# Side-chain changes in an antibody Fv against ribosomal protein uS9

The binder covered a patch of bacterial small ribosomal subunit protein uS9 where helices meet strands and loops. This surface mixed hydrophobic side chains, charges of both signs and exposed backbone.

Target sequence: MIQESVATGRRKQAVSSVRLRSGNGKIDVNGKTLEQYFPLEVQRATILAPLRMLGDVNSFDLIIRVSGGGVQGQVIATRLGLARAVLQEKEDMKQELKAQGFLTRDPRKKERKKYGRKKARKSFQFSKR

Starting antibody Fv: VH: EVQLVQSGAEVKKPGESLKISCKGSGYTFTHGNIGWVRQMPGKGLEWMGYIILNVDLTRYSEKFKVQVTISADKSISTAYLQWSSLKASDTAMYYCARGGNVITGPTAMDVWGQGTLVTVSS VL: DIVMTQTPLSLSVTPGQPASISCRSSQSLLDVLGLQLLHWYLQKPGQSPQLLIYEASNRFSGVPDRFSGSGSGTDFTLKISRVEAEDVGVYYCMQSRGPIRTFGQGTKVEIK

Predicted complex (target, then binder):
């Protein structure tokens, strides 16, 4: 039952308004394609992680209006906005979204365990608990 | 142990209705999508449509859009393919198949039912 | 709909020899996540289809390593390094880039 969900995410000075609806996989970011606005695959994978929990990414359209902050802040703000839009469509996913860290502004706990790409991040790490 | 088990073969006449089923087991039913694939005698595979069970969103190939209805009863882990009025040209083998979403697995159809043969003849 | 075109439509192979099947799509199958959403299936005689290769190059669980997939964008290839008798059947490519999936026409592989 996806008509349209709208939510906002924030990270530092970045603010991202995310509109989610059923569609054909079209993603508009400030009038550009997702690839044009966020050229790195890791950025796009980070943003879209919450949507994968609803289903096939290519069955939804997104309209994203993002401003402020740096690029990484915008990535996290957009993920948070998308996670909140997903939550509006499927409330019982709240615990899973929390467990993945998608409902927090501080993503560092989850960044080490990227979907399918465990070794894609930078080589040096300073935390060894 | 993940399985899709389909209802048995059907012999029908033109104009009759029919609803065939596909029951999933060995996994959380709503964590995948159920697609339907037609194979006419001696022909290749044709994707008919699917249902995204988490949000009850159905998608149909344009060819089948008005000819069939895809639905599900999540309480019994069962998806359905149904016709309101069968035609002789609906004679075919019908498969259901599970595809993952990106989170639960690849969008490829990784588990297939055994098929349901539907024969429509006067 | 994205049109999928397989070549050849039929292939007769001496046991132990390589085989190669091409699949071309009418649009790029690269998604925004960097995945090539092209998959290969085998339908052995009298059986349901089975997944061989997903996302262009990943072998599905239990698939022998003589099967490999490659390609990107609109051009994809399935290779069998040494065809065995159990590999007989019809091979299909399928795209999942769009919400409307489509299969290629199929390639019948036989042993000569």
């Amino acid at each position: 039952m996806i008509q349209e969900s709208v939510a906002t995410g924030r990270r530092k000075q970045a603010v991202s308004s995310v509109r989610l609806r059923s569609g054909n996989g079209k993603i508009d970011v400030n009038g550009k394609t997702l690839e044009q606005y966020f050229p790195l695959e890791v950025q796009r994978a980070t943003i879209l992680a919450p949507l994968r929990m609803l289903g096939d990414v290519n069955s939804f359209d997104l309209i994203i209006r993002v401003s402020g902050g740096g690029v990484q802040g915008q990535v996290i703000a957009t993920r948070l906005g998308l996670a909140r839009a997903v939550l509006q469509e499927k409330e019982d996913m709240k615990q899973e979204l929390k467990a993945q860290g998608f409902l927090t502004r501080d993503p560092r706990k989850k960044e080490r365990k990227k979907y399918g790409r465990k070794k894609a991040r930078k080589s040096f790490q300073f935390s060894k608990r | 142990e993940v399985q899709l088990v389909q209802s048995g073969a059907e012999v029908k006449k033109p104009g009759e209705s029919l609803k065939i089923s596909c029951k999933g087991s060995g996994y959380t039913f709503t964590h995948g999508n159920i697609g339907w694939v037609r194979q006419m005698p001696g022909k290749g595979l044709e994707w008919m449509g699917y249902i995204i069970l988490n949000v009850d969103l159905t998608r149909y190939s344009e060819k089948f859009k008005v000819q069939v209805t895809i639905s599900a009863d999540k309480s019994i882990s069962t998806a359905y393919l149904q016709w309101s009025s069968l035609k002789a040209s609906d004679t075919a083998m019908y498969y259901c198949a599970r595809g993952g979403n990106v989170i639960t697995g690849p969008t490829a159809m990784d588990v297939w039912g055994q098929g349901t043969l539907v024969t429509v003849s006067s | 709909d994205i049109v999928m075109t397989q070549t050849p439509l039929s292939l007769s192979v001496t046991p132990g020899q390589p085989a190669s099947i091409s699949c071309r799509s009418s649009q790029s199958l690269l998604d925004v996540l960097g995945l090539q959403l092209l998959h290969w299936y085998l339908q052995k005689p009298g059986q349901s289809p089975q997944l061989l290769i997903y996302e262009a190059s990943n072998r599905f669980s239990g698939v022998p390593d003589r099967f490999s997939g490659s390609g990107s964008g609109t051009d994809f290839t399935l290779k069998i390094s040494r065809v065995e008798a159990e590999d007989v059947g019809v091979y299909y490519c399928m795209q999942s880039r769009g919400p409307i999936r489509t299969f290629g026409q199929g390639t019948k592989v036989e042993i000569k």

Nothing was measured in the lab: the structures were predicted, and each effect was judged by the model's rating of the interface. HC and LC mark the binder's heavy and light chains, each numbered sequentially rather than by an antibody scheme. Every trial was made on, and compared with, the parent sequence, meaning the best design up to that point.

## 1. HC R59L

HC R59, in CDR-H2, hydrogen-bonded to target N24 and to the backbone of target G23 and S59. Here the change to leucine lowered predicted binding, and arginine stayed. The variant could not be placed reliably, but leucine's side chain cannot donate hydrogen bonds, so the likely cost was losing them with nothing in exchange.

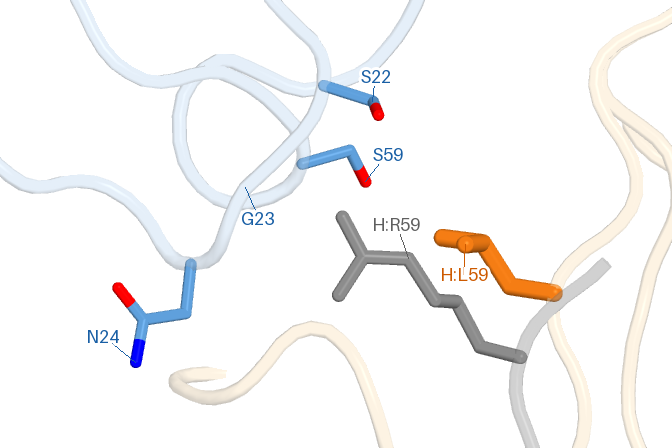
HC R59L near target S22, G23, N24 and S59, with the old side chain gray, the new one orange and target residues blue. Only one of the repeated predictions is pictured each time, with dashes for its possible hydrogen bonds; some don't hold up in repeat predictions, and the text doesn't count them.

## 2. HC L57T and LC V32L

HC L57, in CDR-H2, rested against target S22. LC V32, in CDR-L1, touched target L34 and E35 and hydrogen-bonded through its backbone to target R44. The pair weakened modelled binding and was dropped. No dependable structure emerged. Threonine offers less hydrophobic surface than leucine, and leucine needs more room than valine, so either change could have been responsible.

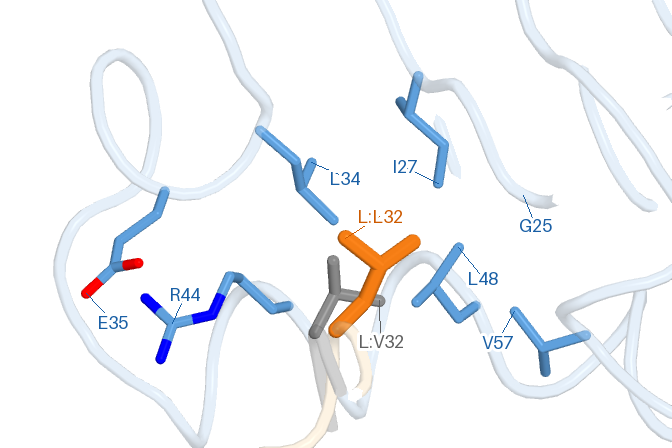
LC V32L among target residues including L34, E35, R44 and L48.

## 3. HC Y50T and HC R59P

HC Y50, in CDR-H2, hydrogen-bonded to target S59, whose backbone was also a partner of HC R59. Engineered into the parent sequence, these changes loosened predicted binding, and neither was kept. The new geometry was uncertain. Threonine may have been too short to replace tyrosine, while proline lacks arginine's donors and could have distorted the backbone.

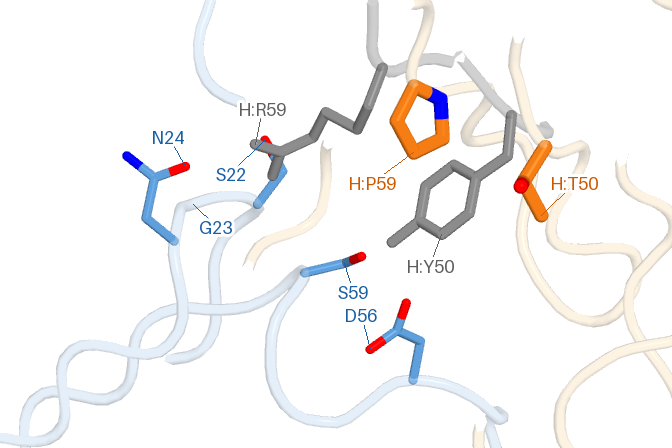
HC Y50T and HC R59P with target S22, G23, N24, D56 and S59.

## 4. LC R101Y

LC R101, in CDR-L3, formed a salt bridge with target D56. The computed verdict on tyrosine was a loss, so the parent sequence stood. The model gave no trustworthy view of the new contacts, although a neutral ring would be expected to substitute poorly for a positive charge facing aspartate.

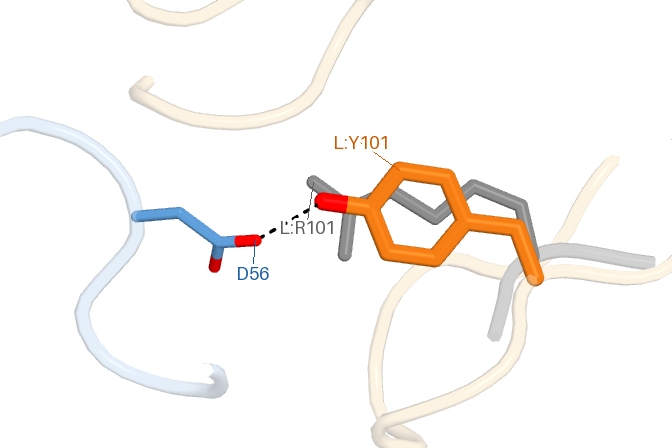
LC R101Y beside target D56.

## 5. HC V55I and HC L57K

HC V55, in CDR-H2, grazed target M1, I2 and L54, while HC L57 lay against target S22. With both changes included, the binder was predicted to underperform the parent sequence, and they were set aside. Its placement was unresolved. Extra bulk or a new charge may have suited this partly hydrophobic patch poorly, but the two effects were not separated.

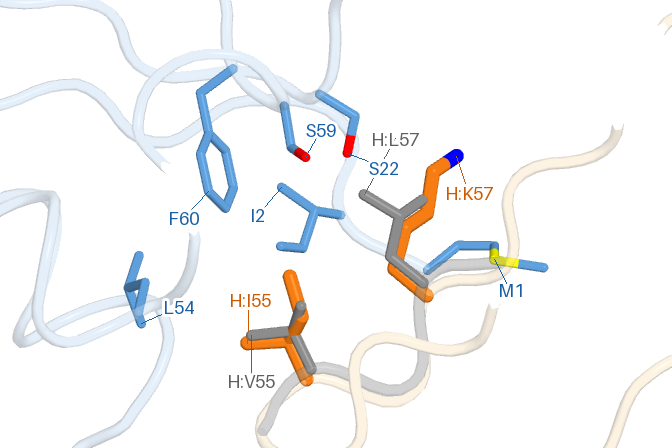
HC V55I and HC L57K with target M1, I2, S22, L54, S59 and F60.

## 6. HC I103P

HC I103, in CDR-H3, sat against target R52 and M53. With proline there, predicted affinity improved, and this variant became the parent sequence.

Proline made no persistent target contact, and HC R59 lost its hydrogen bond to target N24, so the contacts did not explain the gain. Perhaps isoleucine had held the loop in an awkward position: a side chain can touch the target without helping.

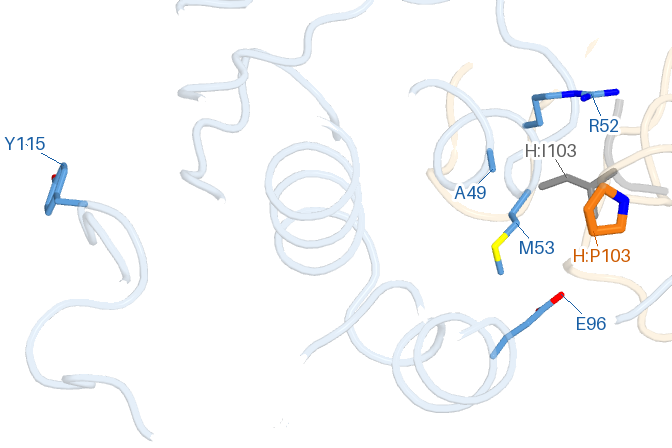
HC I103P with target A49, R52, M53, E96 and Y115.

## 7. LC P99E

LC P99, in CDR-L3, leaned on target N24. Here glutamate lowered predicted binding sharply, and proline was retained. The model could not settle on a complex. One possibility is that a negative charge was unwelcome near the target segment carrying D56, and freeing the loop from proline's constraint may have added to the cost.

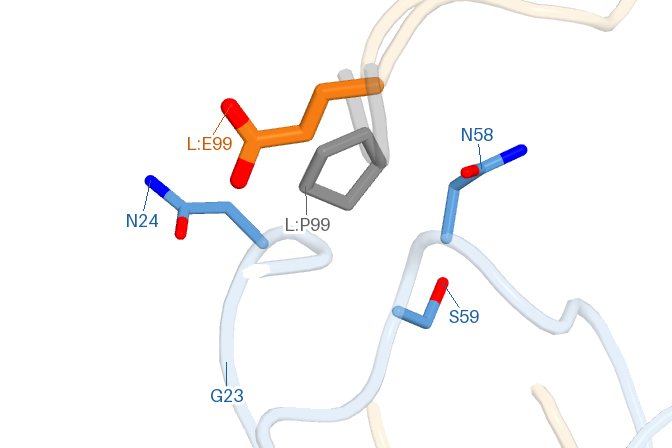
LC P99E with target G23, N24, N58 and S59.

## 8. HC P103Q

HC P103 had no consistent partner on the target. Glutamine had essentially no effect on modelled binding, so the parent sequence kept proline. Glutamine found no lasting contact either. That such different residues fared alike suggested the earlier gain came from removing isoleucine more than from proline's rigidity.

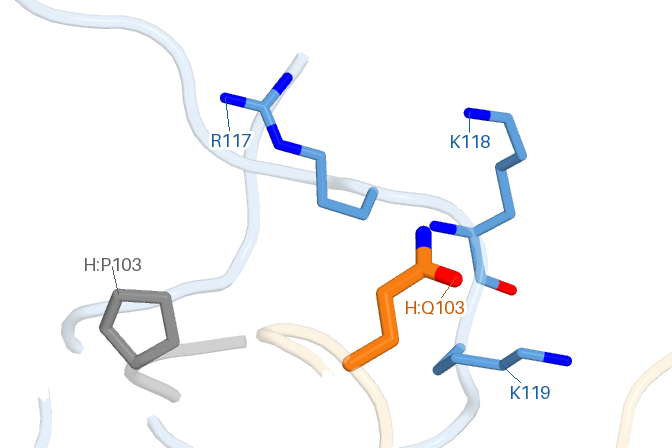
HC P103Q, with the old binder laid onto the new pose and target R117, K118 and K119 drawn.

## 9. HC N54R and HC P103D

HC N54, in CDR-H2, hydrogen-bonded to the backbone of target M53, touched target L54 and bonded through its own backbone to target K90. HC P103 still lacked a regular contact. Built into the parent sequence, the changes tightened predicted binding, and both were carried forward.

HC R54 lay along target L54 and M93 and formed a salt bridge with target E96, whereas HC D103 engaged nothing consistently. Arginine suits such a site because its hydrocarbon stem can cover hydrophobic residues while its tip reaches an acid. That made it the likelier contributor, though it was never tested alone.

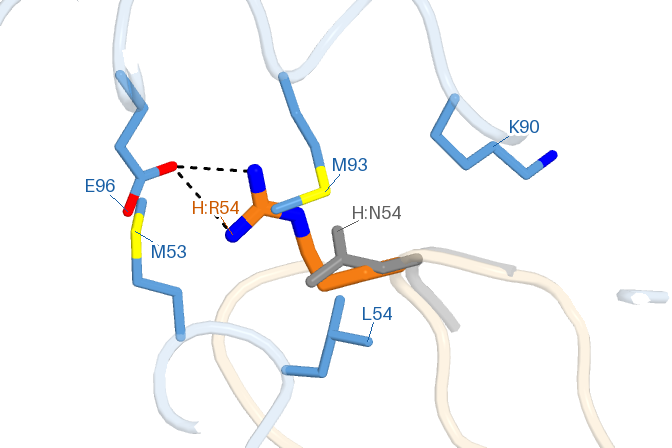
HC N54R with target M53, L54, K90, M93 and E96.

## 10. LC R101S

LC R101 still paired with target D56. Serine was assessed as a loss in predicted binding and was rejected. It made no stable contact, and a new touch between HC I52 and target D56 apparently did not compensate. With both a large and a small neutral residue disfavored, the missing charge was the simplest explanation.

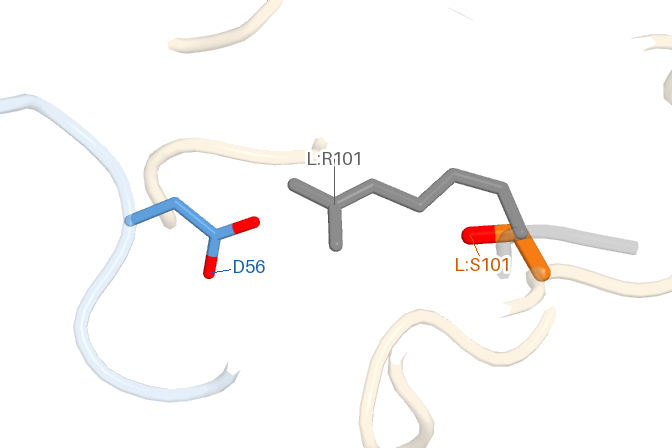
LC R101S beside target D56.

## 11. HC P106I and LC G98K

HC P106, in CDR-H3, rested on target G55, while LC G98, in CDR-L3, had no regular partner. With the two changes present, the binder was expected to outbind the parent sequence, and it took over that role.

HC I106 held no lasting contact, and LC K98 only brushed target N24. Elsewhere, HC N33 gained a hydrogen bond to the backbone of target G55, HC L57 met target M1, and LC P99 met target N58, while LC R97 lost its backbone bond to that asparagine. The benefit was probably indirect, through resettling of the loops, and could not be assigned to either change.

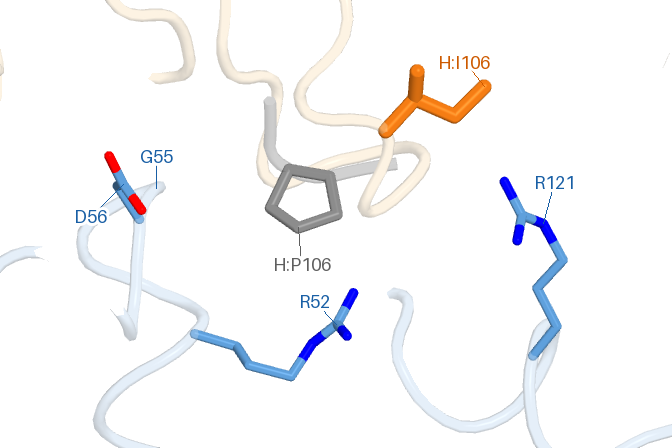
HC P106I with target R52, G55, D56 and R121.

## 12. HC D56S and HC G100L

HC D56, in CDR-H2, skimmed target M1, and HC G100, in CDR-H3, lightly touched target G55. The pair weakened computed binding and was discarded.

HC S56 had no consistent contact. HC L100 pressed against target G55 and the binder shifted, losing the contacts of HC N33 with target G55, HC L57 with target M1, and LC P99 with target S59. Leucine may have acted as a wedge where glycine had left room, although serine's share was unknown.

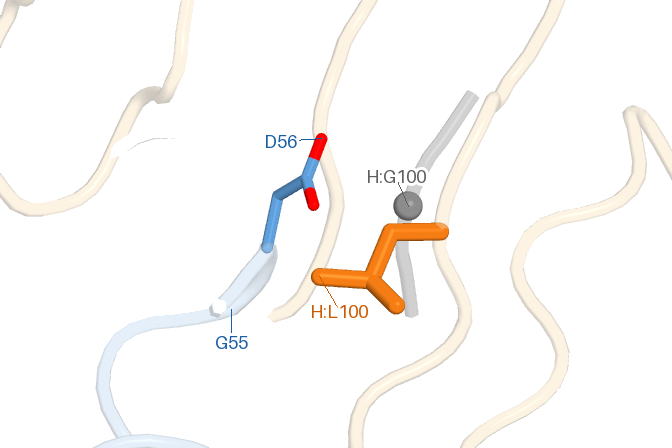
HC G100L with target G55 and D56.

## 13. HC Y27A and LC V32I

HC Y27, in CDR-H1, made no sustained target contact, whereas LC V32 touched target L34 and E35 and bonded to target R44. Predicted affinity diminished relative to the parent sequence, which remained in place.

LC I32 kept the backbone bond but lay against target L48 instead of L34 and E35, and LC R97 regained its backbone bond to target N58. As in trial 2, a larger residue may have fitted less well than valine. Both trials included another change, however, and removing tyrosine could have unsettled CDR-H1.

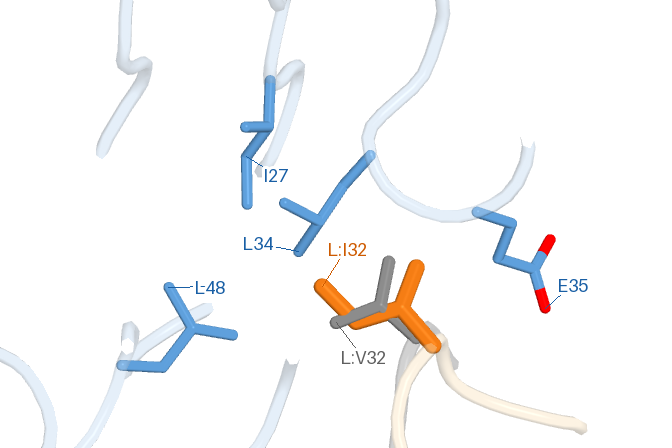
LC V32I with target I27, L34, E35 and L48.

## 14. HC R59S and LC P99K

In this parent sequence, HC R59 hydrogen-bonded to target N24 and the backbone of target G23, while LC P99 touched target N24, N58 and S59. Introduced together, the changes roughly preserved predicted binding, but were not carried forward.

HC S59 had no stable partner. LC K99 hydrogen-bonded to target S22, touched target G23 and S59, and bonded through its backbone to target N24. HC Y50 lost its hydrogen bonds to target D56 and S59, and HC N33 switched from the backbone of target G55 to that of L54. HC I52 met target D56, and HC D56 gained a salt bridge with target K90. Lysine plausibly covered the loop that arginine had vacated, balancing the losses.

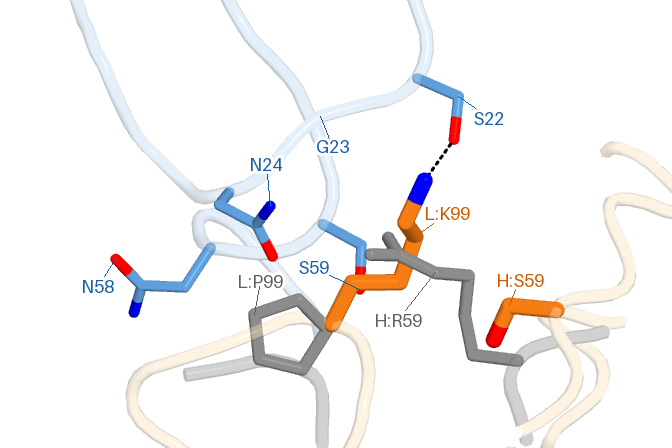
HC R59S and LC P99K with target S22, G23, N24, N58 and S59.

## 15. HC R59L and HC T107I

HC R59 held target G23 and N24, and HC T107, in CDR-H3, just reached target G55. Here the changes lowered predicted binding and were not adopted.

HC L59 only grazed target S59, HC I107 had no persistent contact, and HC N33 lost its bond to the backbone of target G55. The result echoed trial 1, suggesting that arginine's polar contacts were costly to lose unless replaced, though HC T107I may have contributed.

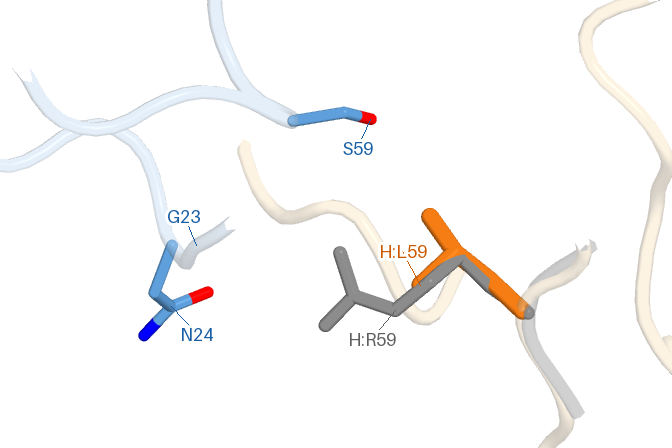
HC R59L with target G23, N24 and S59.

## The resulting design

The best design came from trial 11 and was predicted to bind far better than the start, with a confidently modelled interface. It differed from the start by HC N54R, HC I103D, HC P106I and LC G98K.

Its sequence: VH: EVQLVQSGAEVKKPGESLKISCKGSGYTFTHGNIGWVRQMPGKGLEWMGYIILRVDLTRYSEKFKVQVTISADKSISTAYLQWSSLKASDTAMYYCARGGNVDTGITAMDVWGQGTLVTVSS VL: DIVMTQTPLSLSVTPGQPASISCRSSQSLLDVLGLQLLHWYLQKPGQSPQLLIYEASNRFSGVPDRFSGSGSGTDFTLKISRVEAEDVGVYYCMQSRKPIRTFGQGTKVEIK

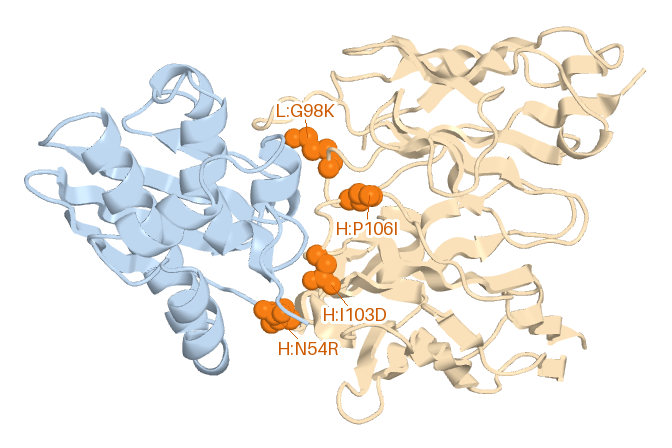
The whole final complex, with the target pale blue, the binder pale orange and side chains that differ from the start as orange spheres.

## What this target wants from a binder

The predictions favored positive side chains opposite the target's acids: arginine at LC 101 for target D56 and, less certainly, at HC 54 for target E96. They also favored a long hydrogen-bond donor near target S22 to N24, supplied by HC R59 or apparently by LC K99. HC N33, HC Y50 and LC R97 added hydrogen bonds along target G55 to S59.

Around these polar contacts, the preferred design used modest hydrophobic residues. LC V32 and L33 lay against the target's helices, HC I52, V55 and L57 covered the area around target M1, I2 and F60, and HC V102 met target M53. HC 103 and HC 106 needed no direct contact.

The predictions argued against neutral residues at LC 101, isoleucine at HC 103, uncompensated loss of HC R59 and, most strongly, glutamate at LC 99. On the weaker evidence of paired changes, they also discouraged polar replacements for HC L57 and extra bulk at LC 32 or HC 100.